Scientist: A phenylalanine on one of the target's helices sits among the tyrosines of our nanobody. The target is a DUF3562 domain-containing protein from Mycobacteriales.

Target sequence: MAEQTVLAEVERRLIQEFPGVTLADVDAAVRKAHARFDASPIRDFVPLFVEKHARSHLAQHHMATSA

Starting nanobody: EVQLVESGGGVVQPGGSLRLSCAASGFTLSDYLMYWYRQAAGIERELIASIIEDGFTYYVDSVKGRFTISRDNSENTMYLQMNSLRAEDTGLYYCAKDKDVPDEPPPSDAGYADVWGQGTLVTVSS

Structure prediction before any mutation:
Amino acid sequence: MAEQTVLAEVERRLIQEFPGVTLADVDAAVRKAHARFDASPIRDFVPLFVEKHARSHLAQHHMATSA
Amino acid sequence: EVQLVESGGGVVQPGGSLRLSCAASGFTLSDYLMYWYRQAAGIERELIASIIEDGFTYYVDSVKGRFTISRDNSENTMYLQMNSLRAEDTGLYYCAKDKDVPDEPPPSDAGYADVWGQGTLVTVSS
Repeated sequence: MAEQTVLAEVERRLIQEFPGVTLADVDAAVRKAHARFDASPIRDFVPLFVEKHARSHLAQHHMATSA
Repeated sequence: EVQLVESGGGVVQPGGSLRLSCAASGFTLSDYLMYWYRQAAGIERELIASIIEDGFTYYVDSVKGRFTISRDNSENTMYLQMNSLRAEDTGLYYCAKDKDVPDEPPPSDAGYADVWGQGTLVTVSS
């Protein structure tokens, strides 16, 4: 529950940071990054690392078609 | 030359406070994720706090409400204010700079860092 609340805030920050990228693409990047931590027993920094990985993905791949 | 130098460690009584400093050189501290780790004897380094580029902060539950990470960009320095210290906070405290792009989550949170300081010792003892 608390983890999902923090992840929603991560999504909001990424949408603002990448104005040319759709909400659906930001959500997909966050969900993809989050899935990599499904087996992690330590959860305190999962949202930090999800944000890091999703930001890197969005910056490198230019999820919006108009680069 | 990228360097991090921690300072401010010492011996304090339980309930006491310390402020650790992490002076950065060779890079602009606010351009990177920055981390504080600690290492108690006989265990692996534990990530305890992080500050991201825009200033948002994360903490492990055991230090929330007691520790505050901050930075002074004009001094290129990060800080860890530690209040209400407990015996279990004893250890060697490291600051670290984020490695920009790991392909896989590492086996431990220490795998996210590419530059470390030498550590500053904090001892909480009555």

What surrounds that ring?

Colleague: It is target Phe49, and it meets binder Tyr35, Leu47, Asp109 and Tyr112, numbered sequentially along the chain rather than by an antibody scheme. Target Phe45 and Leu48 extend the nonpolar surface, with charged residues around it. All structures and binding effects here are computed, with no experimental measurements behind them. Each mutant is compared with the template, the best design so far.

Scientist: What happens with L33K, Y35Q and Y58F?

Colleague: Predicted affinity falls sharply. In the template's CDR1, Leu33 rests against target Leu48 and Lys52, and Tyr35 against Phe49. In CDR2, Tyr58 covers target Phe45, Pro47 and Leu48 while hydrogen bonding to Arg13 and Glu51. The mutations make CDR1 more polar and remove Tyr58's hydroxyl. Any could matter, and the mutant cannot be placed reliably on the target.

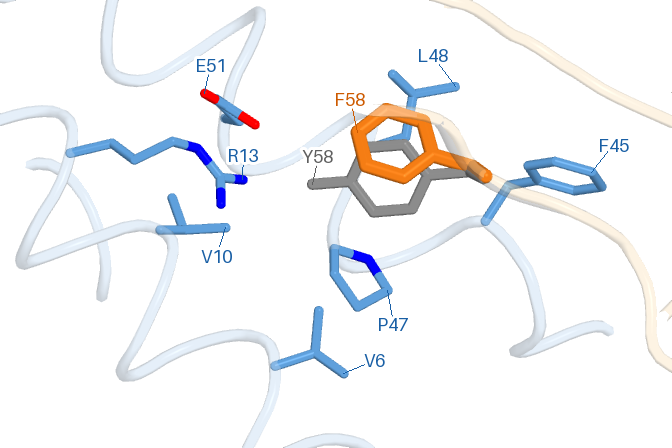
Y58F laid onto the template's pose near target Arg13, Phe45 and Glu51, with the old side chain gray, the new one orange and target residues blue. Throughout, dashed lines are the polar contacts of just the one model drawn; some don't hold up in repeat predictions, and the text doesn't count them.

Scientist: And D98Q on its own?

Colleague: It lowers predicted affinity. Asp98, in the binder's CDR3, forms a salt bridge with target Lys52. Glutamine can hydrogen bond but has no charge, so losing that pairing is the likely cost, although the mutant's binding geometry is uncertain.

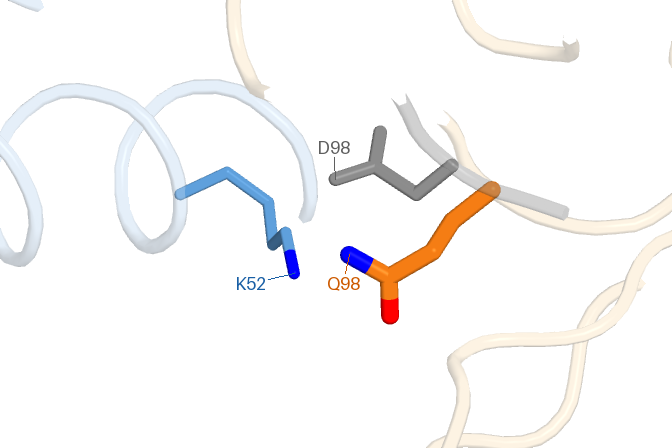
D98Q beside target Lys52.

Scientist: What about E104Y, further along CDR3?

Colleague: Predicted affinity holds about level, so the template stays. Binder Glu104 only grazes target Arg36, whereas tyrosine lies against it. Elsewhere, binder Lys64 gains a salt bridge to target Asp44, while binder Leu33, Ser50 and Phe56 lose their packing with target Lys52, Leu48 and Arg13, respectively. The gains and losses may cancel.

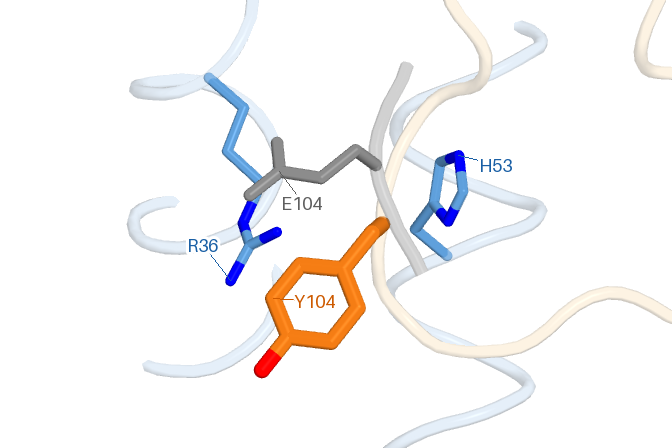
E104Y with target Arg36 and His53.

Scientist: How do Y35D, D103S and D109P fare together?

Colleague: There is a large fall in predicted affinity. Binder Tyr35 and Asp109 originally touch target Phe49, and binder Asp103 has a backbone hydrogen bond with target Arg36. No dependable pose emerges for the mutant. Trading a ring for a charge beside Phe49 could be costly, as could constraining CDR3 with proline, but the effects cannot be separated.

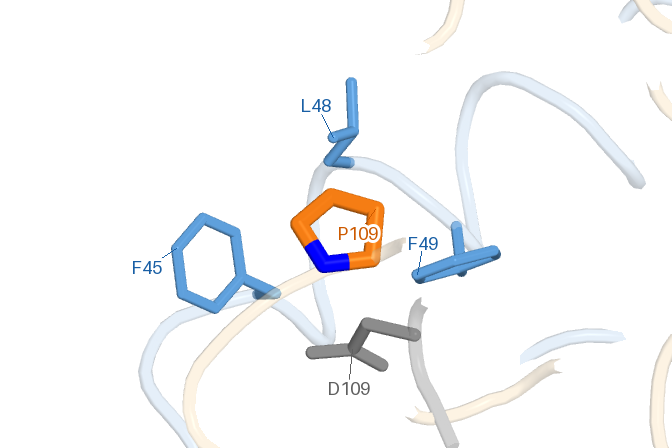
D109P near target Phe45, Leu48 and Phe49.

Scientist: What comes of D54Q, P102L and E104W?

Colleague: Predicted affinity is essentially unchanged, and none is kept. All three original residues make only glancing contact, as does the new Gln54 in CDR2. In CDR3, Leu102 now meets target Lys52, His53 and Ser56, and Trp104 meets target Ala33, Arg36 and His53. However, binder Asp103 and Pro105 lose their hold on Arg36, so the larger side chains may just exchange one set of contacts for another.

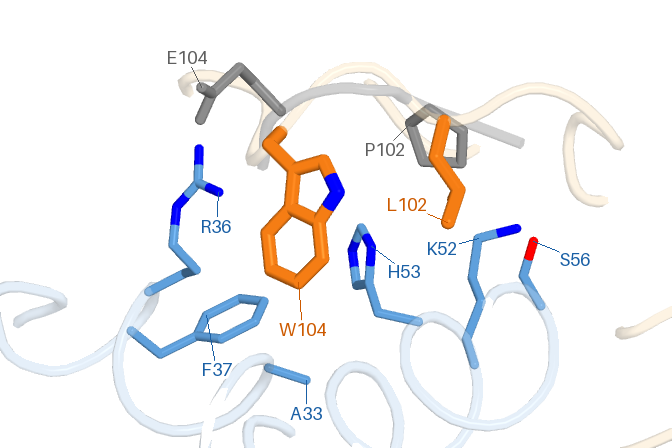
E104W and P102L among target Ala33, Arg36, Lys52, His53 and Ser56.

Scientist: And Y35L with K99M?

Colleague: Predicted affinity falls. The template has Tyr35 against target Phe49 and a backbone hydrogen bond from Lys99 to target Lys52; the mutant's contacts are unclear. Methionine retains the backbone groups, so I suspect leucine is a poor substitute for the aromatic ring, though this pair cannot establish that.

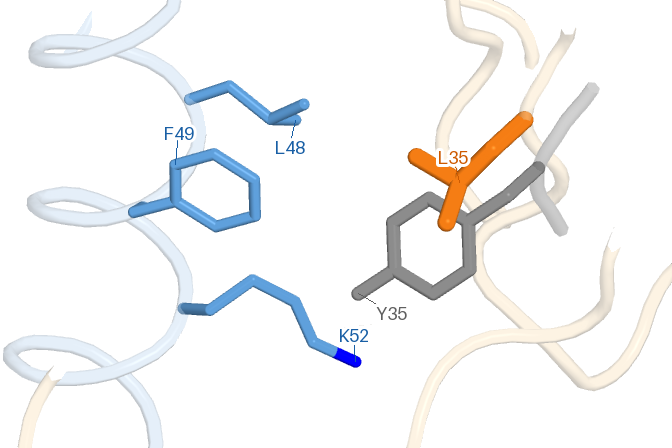
Y35L beside target Leu48, Phe49 and Lys52.

Scientist: What do Y59N and Y112R do?

Colleague: They send predicted affinity steeply down. Binder Tyr59 only brushes target Asp44 and Phe45, but Tyr112 in CDR3 sits against target Phe49 and Lys52 and hydrogen bonds to His53. Arginine would remove that ring and bring positive charge near Lys52. That is a plausible cause, without a trustworthy pose to support it.

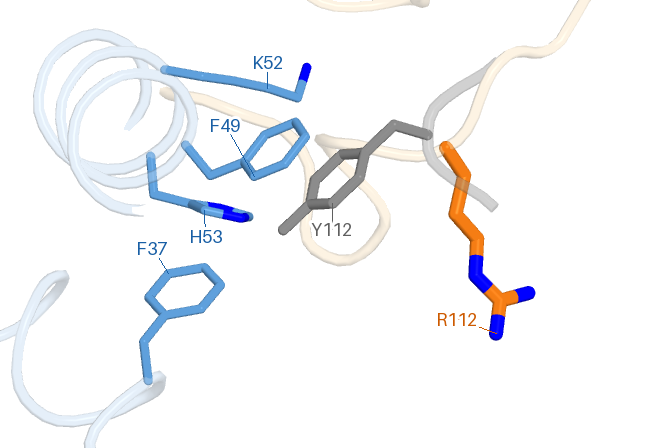
Y112R laid onto the template's pose near target Phe49, Lys52 and His53.

Scientist: How about I52A, P102L and E104P?

Colleague: Predicted affinity drops. Binder Ile52, in CDR2, lightly touches target Arg13, Leu48, Glu51 and Arg55, while binder Pro102 and Glu104 skim target His53 and Arg36. Such faint contacts explain little, and the mutant's placement is uncertain. Alanine might leave a gap, or relocating a proline might reshape CDR3.

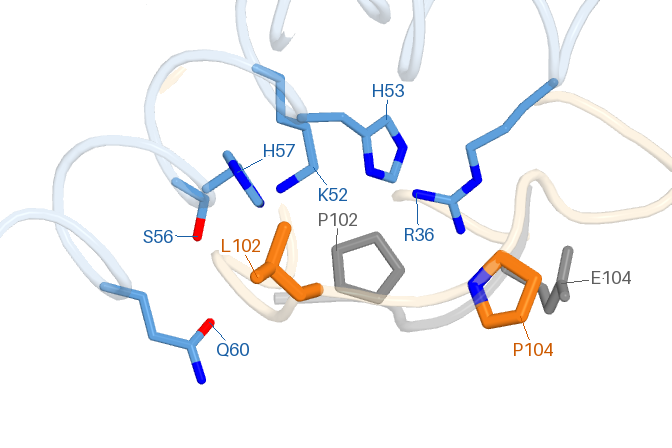
P102L and E104P near target Arg36, Lys52 and His53.

Scientist: What if that glutamate is shortened, with E104D?

Colleague: Predicted affinity stays about the same. Binder Asp104 forms a salt bridge with target Arg36, which glutamate hardly reaches in the template. Exposed charge pairs compete with water, which may be why this one adds no evident benefit. Glu104 remains.

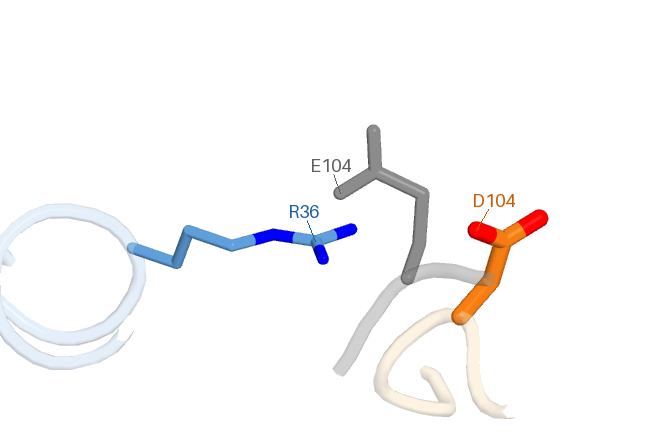
E104D beside target Arg36.

Scientist: And Y58T, D98L and D100S?

Colleague: Predicted affinity falls a long way. Threonine cannot match binder Tyr58's reach across target Phe45, Pro47 and Leu48, and leucine cannot replace Asp98's salt bridge to target Lys52. Binder Asp100 has no stable contact to lose. The first two are therefore the likelier causes, although the mutant's interface is unresolved.

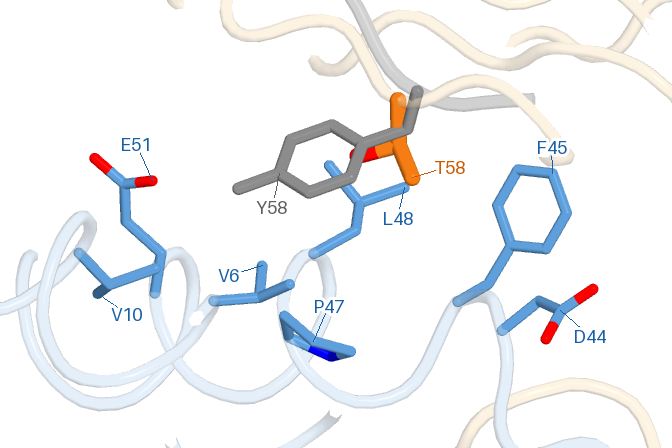
Y58T near target Phe45, Pro47, Leu48 and Glu51.

Scientist: Where do S50G, F56Y and Y112L lead?

Colleague: To a fall in predicted affinity. In the template's CDR2, Ser50 touches target Leu48 and Phe56 lies against target Arg13. Leucine at binder position 112 would give up both the ring beside target Phe49 and the hydroxyl that can bond to His53. With no reliable pose and three mutations, the blame stays unassigned.

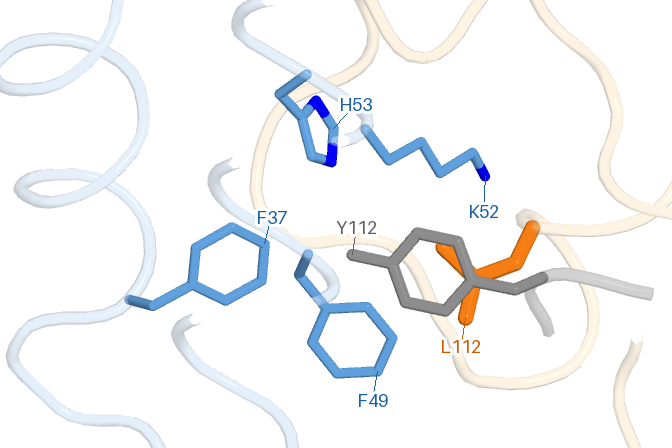
Y112L among target Phe37, Phe49, Lys52 and His53.

Scientist: What about I52L with D109F?

Colleague: Predicted affinity rises, and this mutant becomes the template. Where binder Asp109 meets target Phe49, Phe109 spreads across Ile42, Phe45 and Phe49, a nonpolar patch that should suit a ring better than a carboxylate. Binder Leu52 also settles against target Leu48 and Glu51, which isoleucine only brushes. Either mutation or both may help. The gain comes despite binder Asp54 approaching the like charge of Glu51, binder Ser50 leaving Leu48, and binder Asp61 losing its backbone hydrogen bond with target Asp44.

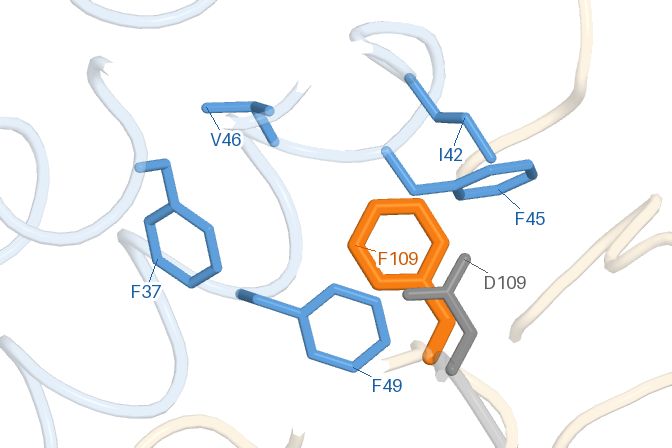
D109F with target Ile42, Phe45 and Phe49.

Scientist: On that template, what does Y58G do?

Colleague: Predicted affinity plunges. Glycine removes the whole side chain that the binder lays over target Phe45, Pro47 and Leu48, and no convincing pose remains. This single mutation isolates Tyr58's importance and agrees with the losses in the mutants carrying Y58F and Y58T.

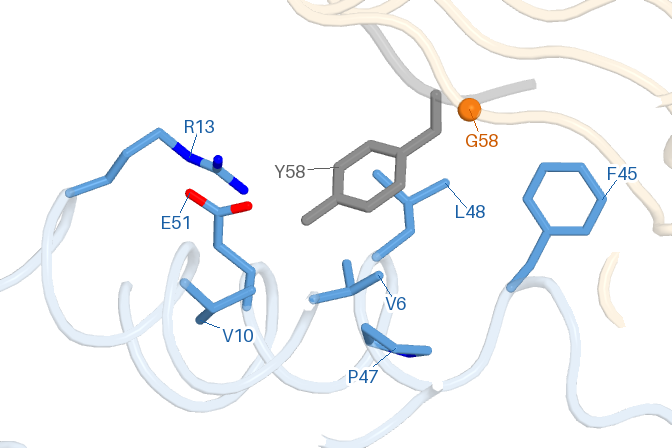
Y58G near target Val6, Phe45, Pro47 and Leu48.

Scientist: And P102H?

Colleague: It raises predicted affinity and is carried forward. Binder Pro102 scarcely reaches target His53, whereas histidine rests against target Lys52. The benefit could come from that contact, or from freeing the CDR3 backbone of proline's constraint.

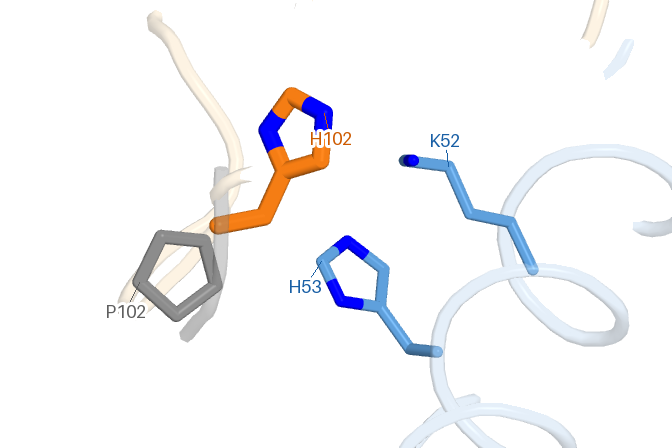
P102H beside target Lys52 and His53.

Scientist: How does Y112L fare alone?

Colleague: Predicted affinity falls sharply, so tyrosine stays. In this template, binder Tyr112 nestles against target Phe49, Lys52 and His53, hydrogen bonding to the histidine. The mutant cannot be positioned with confidence, but a hydrophobic side chain alone seems insufficient. The flat ring, the hydroxyl or both probably matter.

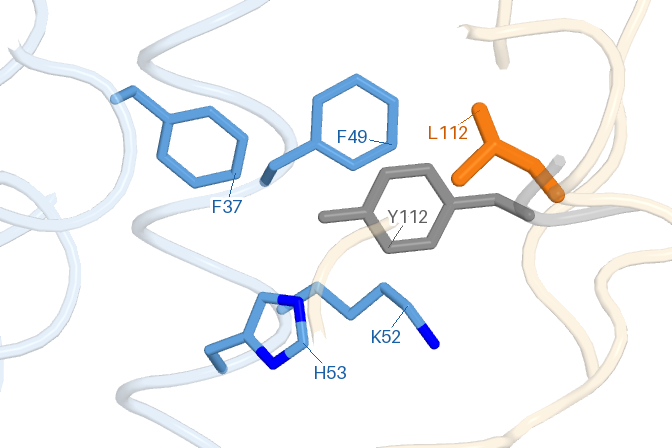
Y112L with target Phe37, Phe49, Lys52 and His53.

Scientist: What happens with E53K, F56R and H102L?

Colleague: Predicted affinity rises, and all three enter the template. Binder Glu53's salt bridge to target Arg55 disappears, and Lys53 finds no lasting partner. Binder Arg56 keeps phenylalanine's packing against target Arg13 and adds a salt bridge to Glu51, despite the nearby positive charges of Arg13 and Arg55. Binder Leu102 trades packing against target Lys52 for a backbone hydrogen bond with His53.

Elsewhere, binder Asp61 and Lys99 gain backbone hydrogen bonds with target Asp44 and Lys52, and binder Lys64 pairs with Asp44. Binder Asp54 and Leu52 both draw away from Glu51, and binder Leu33 from Lys52. A better charge match around Glu51 may contribute, but no mutation can take sole credit.

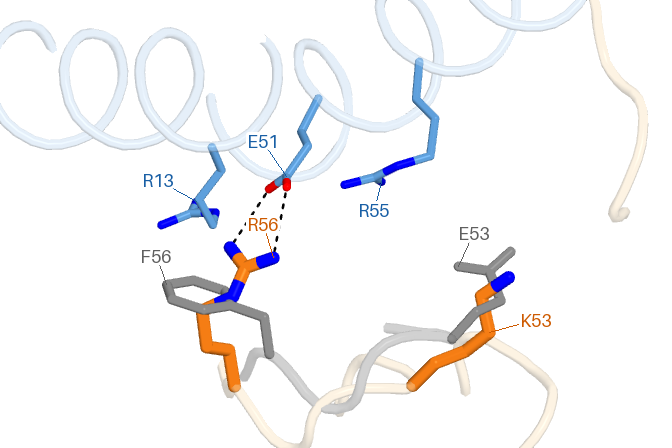
F56R and E53K near target Arg13, Glu51 and Arg55.

Scientist: Which design is best overall?

Colleague: That one, carrying I52L, E53K, F56R, P102L and D109F. Its predicted affinity is far above the starting design's, and its interface is modelled with confidence.

Its sequence: EVQLVESGGGVVQPGGSLRLSCAASGFTLSDYLMYWYRQAAGIERELIASILKDGRTYYVDSVKGRFTISRDNSENTMYLQMNSLRAEDTGLYYCAKDKDVLDEPPPSFAGYADVWGQGTLVTVSS

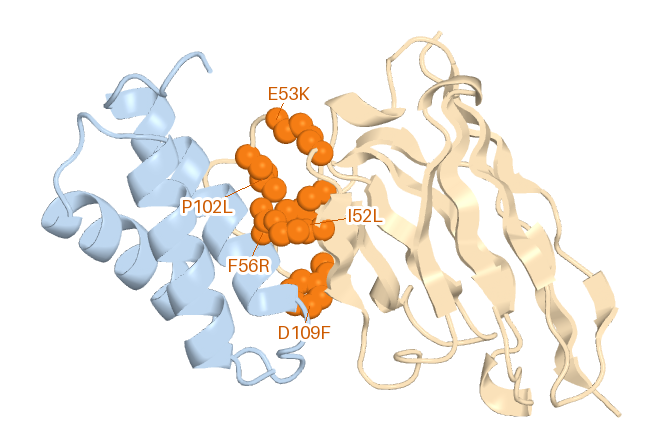
The final complex, with the target pale blue, the binder pale orange and side chains that differ from the start as orange spheres.

Scientist: So what does this target want from a binder?

Colleague: The predictions favor aromatic and hydrophobic cover over target Phe45, Leu48 and Phe49. The clearest preferences are for binder Tyr58 and Tyr112, the latter also hydrogen bonding to target His53. Binder Tyr35, Leu52 and Phe109 fit the pattern, though their support comes from combined mutations.

Around that patch, they favor an acidic binder Asp98 facing target Lys52 and, more tentatively, binder Arg56 facing target Glu51. At binder position 102, histidine outranks proline; leucine appears in the best design, but also in level and poorer mutants. Binder position 104 accepts an acid or a ring with little predicted effect.

They argue against shrinking Tyr58 or Tyr112, neutralizing Asp98, and probably against replacing the rings beside target Phe49 with polar or charged side chains. Extra contacts with target Arg36 bring no clear predicted gain, so preserving the aromatic core and the salt bridge to Lys52 comes first.